The starting design is an antibody Fv that sits across a helix and adjoining loop of its target, a carboxymuconolactone decarboxylase family protein from Streptomyces.

Target: MRLPYPRPEDHPEPLKEVPPLNLFRAFGNAPAYTGGLIDLGLVGLGKLVLTPRQRELLILDTATSTGSAYVTQAHVPFGQAVGITGEQASFIRQREPLPGPFLPEEAALLAVGRELLQSATCTGEAIQRAHLLCGARAVTETLILVGYYRLVCGFANALDVEPDGKSTHMLPYAS

Starting design: VH: EVQLVQSGAEVKKPGASVKVSCKASGYTFTDSVIHWVRQAPGQGLEWMGRINANNGGTNYAQKFQGRVTMTRDTSISTAYMELSRLRSDDTAVYYCARGWPKYWGQGTLVTVSS VL: QSVLTQPPSVSEAPRQRVTISCSGSSSDPGGYILHWYQQLPGKAPKLLIYYGDERAAGVSDRFSGSKSGTSASLAISGLQSEDEADYYCAAYEWLIRTAVFGGGTKLTVL

All structures and binding effects here are inferred by computation, not observed. Numbering is sequential along each chain. Binder residues are marked HC (heavy chain) or LC (light chain), and unmarked residues are the target's.

HC Arg98, HC Arg50 and LC Arg97 form salt bridges with Glu13, Glu17 and Asp39, respectively. LC Trp94 lies against Val18, Pro19 and Leu42, LC Tyr51 against Pro20, and HC Trp100 against Pro8 and Lys16.

## Variant 1

HC tryptophan 100 to glutamate, LC glycine 31 to alanine and LC tryptophan 94 to methionine together rank lower than the start. Losing two interface indoles probably costs hydrophobic burial, but the variant cannot be placed reliably.

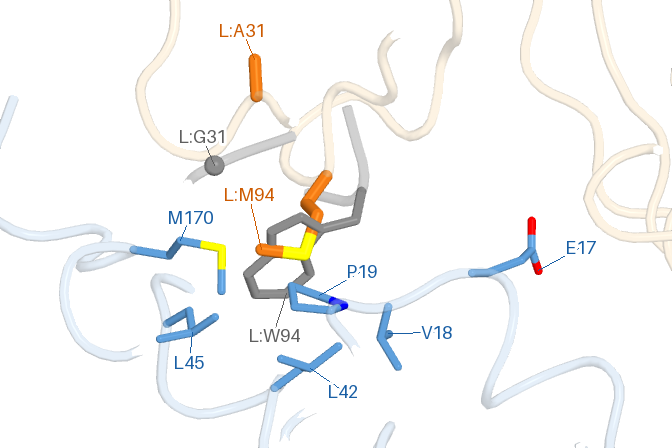
LC tryptophan 94 to methionine and LC glycine 31 to alanine, overlaid on the earlier pose near Leu42 and Met170, with old side chains gray, new orange and target residues blue. Dashes in these pictures mark polar contacts in a single prediction; the text goes by what most predictions agree on, which may be fewer bonds.

## Variant 2

Combining HC valine 33 to histidine, HC tryptophan 100 to glutamate and LC tyrosine 51 to isoleucine ranks far lower. Histidine may crowd Glu17, where the valine rested, and two aromatic contacts are removed. The new geometry is uncertain.

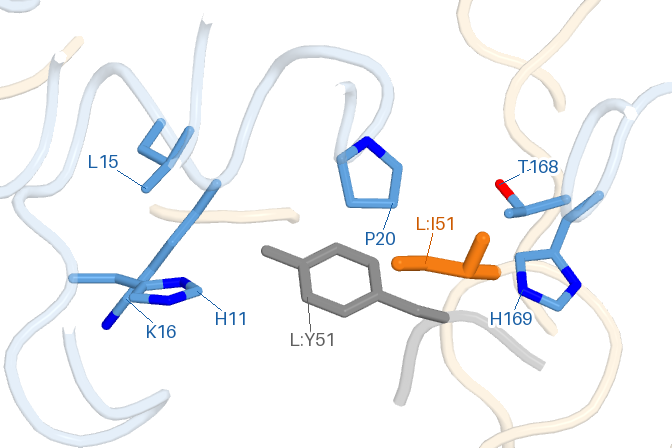
LC tyrosine 51 to isoleucine, near Pro20 and His169.

## Variant 3

HC aspartate 31 to asparagine, LC aspartate 28 to serine and LC tyrosine 50 to tryptophan are computed to be strongly unfavorable. Only the tyrosine made substantial contact, with Pro8. Without a dependable pose, the cause stays unclear.

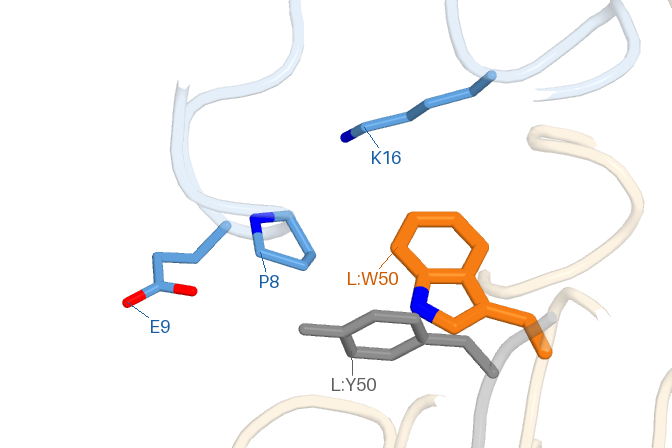
LC tyrosine 50 to tryptophan, beside Pro8.

## Variant 4

With HC serine 32 to alanine, HC arginine 98 to tyrosine and LC tyrosine 92 to proline, the design ranks far lower. No convincing pose emerges, plausibly because Glu13 loses its salt bridge and Glu17 a hydrogen-bond partner.

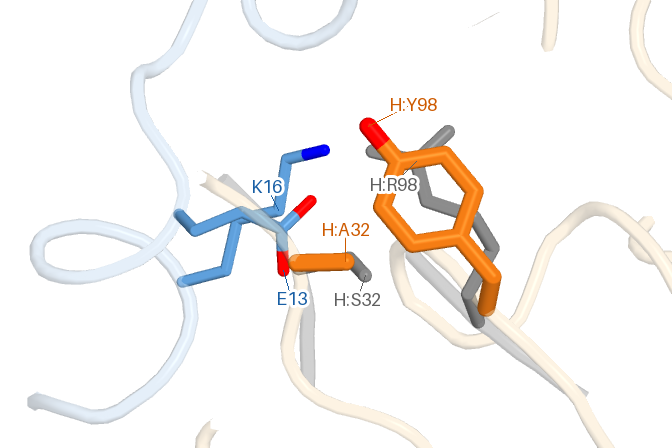
HC arginine 98 to tyrosine and HC serine 32 to alanine, near Glu13.

## Variant 5

HC glycine 99 to tyrosine, LC glycine 31 to lysine and LC tyrosine 51 to arginine rank lower. Large side chains may not fit where the glycines skimmed the target, and Pro20 loses its aromatic partner, although the new contacts are unresolved.

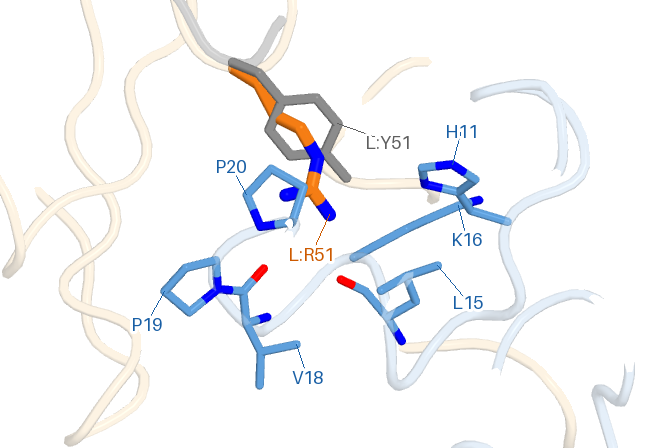
LC tyrosine 51 to arginine, overlaid on the earlier pose near Pro20.

## Variant 6

HC glycine 99 to threonine, HC tryptophan 100 to arginine and LC leucine 95 to isoleucine rank far higher, giving a new working design. Where glycine offered little, HC Thr99 hydrogen-bonds to Glu13 and rests against Lys16. HC Arg100 gives up Pro8, keeps Lys16 and adds a backbone hydrogen bond with Glu17, while LC Ile95 settles more firmly onto Leu45.

The pose shifts: Glu17 trades its salt bridge with HC Arg50 for a hydrogen bond with HC His35, and LC Pro29 reaches Phe78. A better polar fit along the helix seems likely, but no single mutation can take the credit.

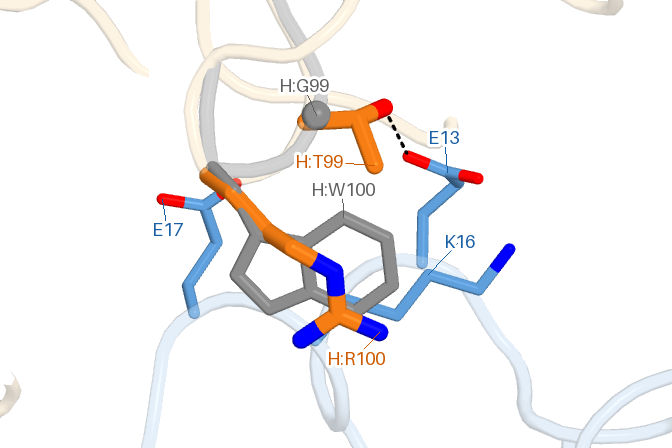
HC tryptophan 100 to arginine and HC glycine 99 to threonine near Glu13, Lys16 and Glu17, with the old binder overlaid on the new pose.

## Variant 7

LC glutamate 93 to methionine, LC tryptophan 94 to isoleucine and LC isoleucine 95 to valine rank far lower than the working design. The indole spanned Val18, Pro19, Phe24, Leu42 and Met170, with its neighbor covering Leu45. Smaller residues probably underfill this patch, though their placement is uncertain.

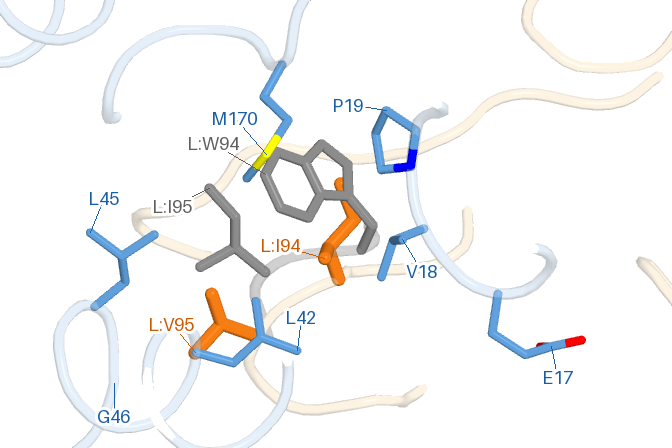
LC tryptophan 94 to isoleucine and LC isoleucine 95 to valine, near Leu42 and Leu45.

## Variant 8

Together, LC glycine 31 to leucine, LC glutamate 54 to tryptophan and LC arginine 97 to methionine are computed to be strongly unfavorable. There is no trustworthy pose, but methionine cannot preserve the Asp39 salt bridge, a likely cost.

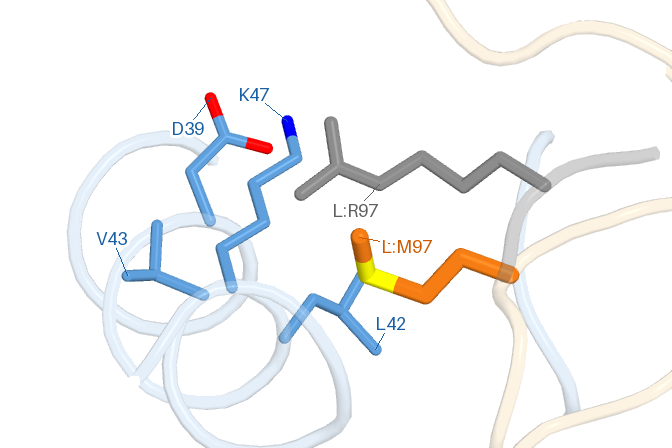
LC arginine 97 to methionine, near Asp39 and Leu42.

## Variant 9

HC threonine 99 to asparagine, LC tyrosine 32 to isoleucine and LC tyrosine 51 to isoleucine rank lower. In a shifted pose, the asparagine gains a hydrogen bond to Lys16. However, LC Ile32 loses Leu171 and Tyr173, and LC Ile51 lacks the hydroxyl that bonded to the Val18 backbone. These losses apparently dominate.

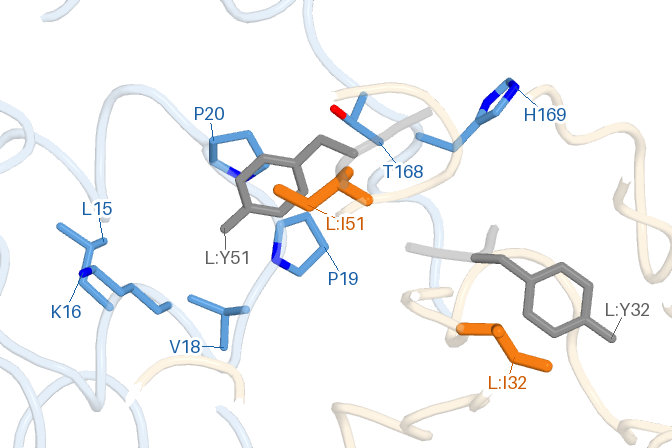
LC tyrosines 51 and 32 to isoleucine, with Val18, Pro20 and His169.

## Variant 10

The design also ranks lower with HC serine 32 to isoleucine, LC leucine 34 to tyrosine and LC tyrosine 51 to tryptophan. The isoleucine meets Glu13 and the indole spreads from Glu17 to Pro20, but the pose moves, losing the Val18 hydrogen bond and contacts with Leu171. Extra packing seems a poor substitute.

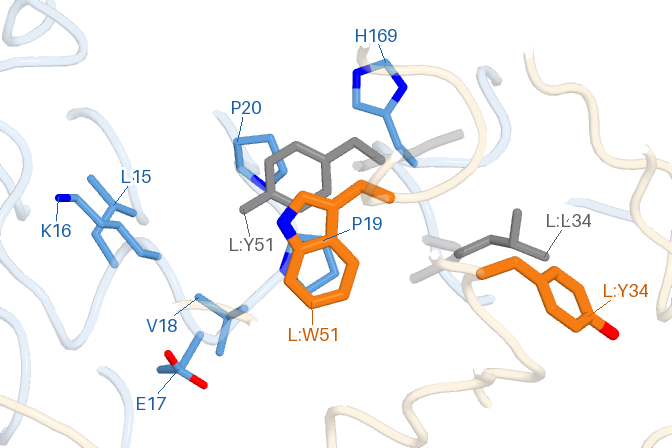
LC tyrosine 51 to tryptophan and LC leucine 34 to tyrosine, with Val18 and Pro20.

## Variant 11

HC aspartate 31 to glutamine, HC serine 32 to glycine and LC aspartate 28 to proline leave the ranking essentially unchanged and are not kept. HC Gln31 only grazes Glu13, where aspartate packed. Elsewhere, a new hydrogen bond to His169 may offset one lost with Leu171.

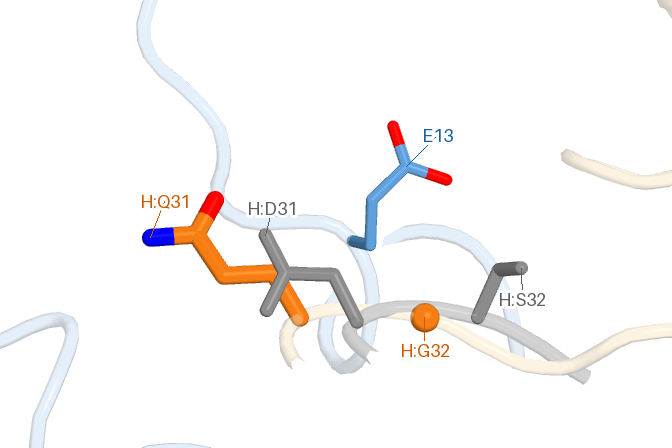
HC aspartate 31 to glutamine and HC serine 32 to glycine, beside Glu13.

## Variant 12

LC aspartate 28 to isoleucine, LC tyrosine 51 to methionine and LC glutamate 54 to glutamine are computed to be unfavorable. Both acids were peripheral. Methionine merely brushes Pro20 and cannot replace the hydrogen bond to Val18, which may explain the shifted pose.

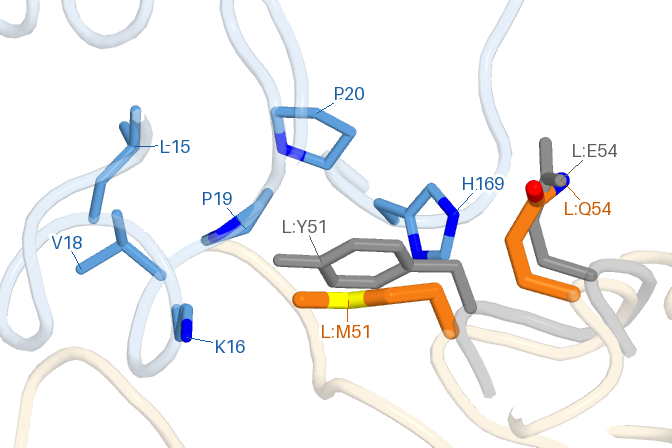
LC tyrosine 51 to methionine and LC glutamate 54 to glutamine, near Pro20 and His169.

## Variant 13

HC threonine 99 to serine, LC isoleucine 33 to leucine and LC tyrosine 92 to phenylalanine rank higher, and all enter the working design. HC Ser99 hydrogen-bonds to Lys16 as well as Glu13, and LC Tyr51 gains a bond to the Leu15 backbone. These additions plausibly help. LC Leu33 still covers Val18 and Pro19, while LC Phe92 sheds what had become a marginal contact with Glu17.

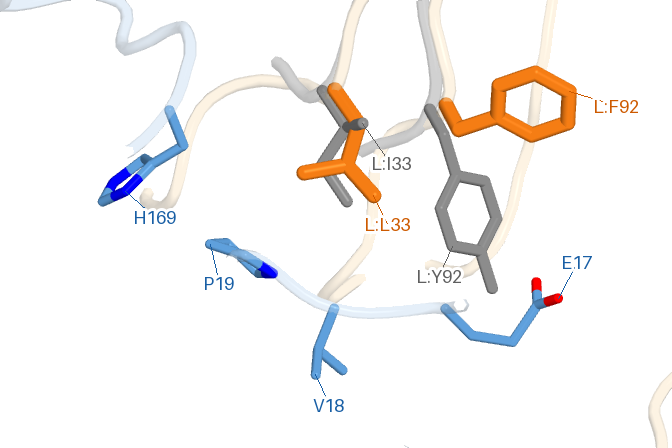
LC isoleucine 33 to leucine and LC tyrosine 92 to phenylalanine, near Glu17, Val18 and Pro19.

## Variant 14

HC arginine 50 to glutamate, LC leucine 33 to isoleucine and LC tryptophan 94 to phenylalanine rank far lower. Isoleucine retains leucine's contacts, but the smaller ring loses Val18 and Phe24. An acid near Glu17 may add repulsion.

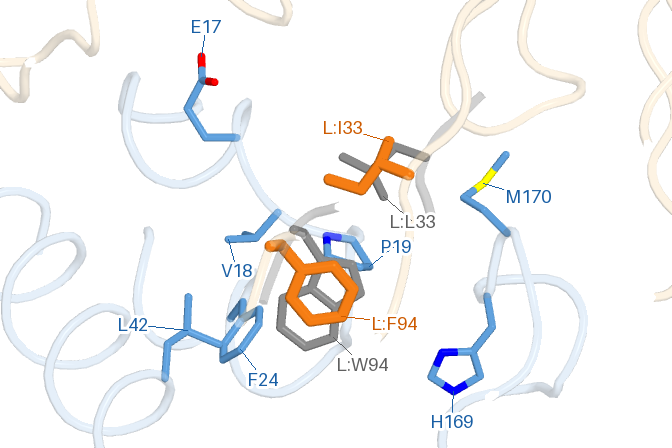
LC tryptophan 94 to phenylalanine and LC leucine 33 to isoleucine, near Val18 and Phe24.

## Variant 15

The combination of HC serine 99 to threonine, LC glycine 30 to aspartate and LC tyrosine 32 to leucine is computed to be unfavorable. Threonine drops the Lys16 hydrogen bond, LC Leu32 disengages from Met170, and LC Tyr51 loses its bond to Leu15. Any of these could contribute.

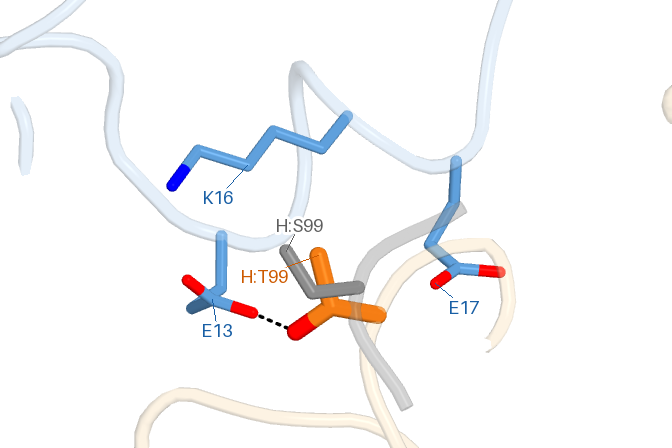
HC serine 99 to threonine, near Glu13 and Lys16.

## Variant 16

HC arginine 100 to glutamine, LC glycine 31 to valine and LC tryptophan 94 to valine rank far lower. As the pose shifts, glutamine keeps Lys16 and LC Val31 gains packing, but LC Val94 misses Pro19 and Phe24. The missing indole is again a likely cause.

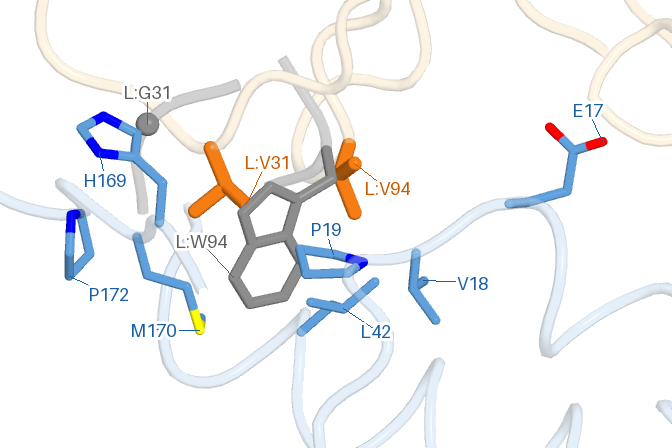
LC tryptophan 94 and LC glycine 31 to valine, near Pro19, Leu42 and Met170.

## What the target favors

Variant 13, which builds on variant 6, is best overall, ranking far higher than the start with a confidently predicted interface. It carries HC Ser99, HC Arg100, LC Leu33, LC Phe92 and LC Ile95.

Final design: VH: EVQLVQSGAEVKKPGASVKVSCKASGYTFTDSVIHWVRQAPGQGLEWMGRINANNGGTNYAQKFQGRVTMTRDTSISTAYMELSRLRSDDTAVYYCARSRPKYWGQGTLVTVSS VL: QSVLTQPPSVSEAPRQRVTISCSGSSSDPGGYLLHWYQQLPGKAPKLLIYYGDERAAGVSDRFSGSKSGTSASLAISGLQSEDEADYYCAAFEWIIRTAVFGGGTKLTVL

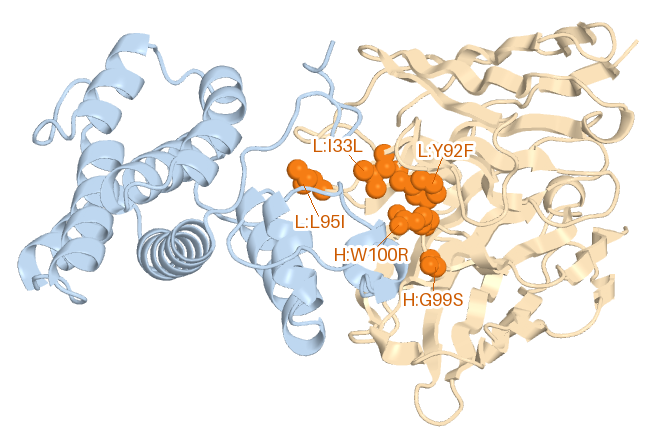
The final complex, with the target pale blue, the binder pale orange and mutated side chains as orange spheres.

Along the charged helix, the predictions favor polar partners: a small hydroxyl at HC 99 for Glu13 and Lys16, arginine at HC 98 for Glu13, a long side chain at HC 100 against Lys16, and histidine at HC 35 for Glu17. On the hydrophobic patch, they favor tryptophan at LC 94, flanked by aliphatic residues at LC 33 and LC 95, with LC Arg97 pairing with Asp39. LC Tyr51 and LC Tyr32 add packing and hydrogen bonds to the target's backbone.

The predictions argue against shrinking LC Trp94, replacing either of those tyrosines or removing the salt bridges to Glu13 and Asp39. Every variant doing so ranks lower, although mutations always come in groups, so each positional preference remains an inference.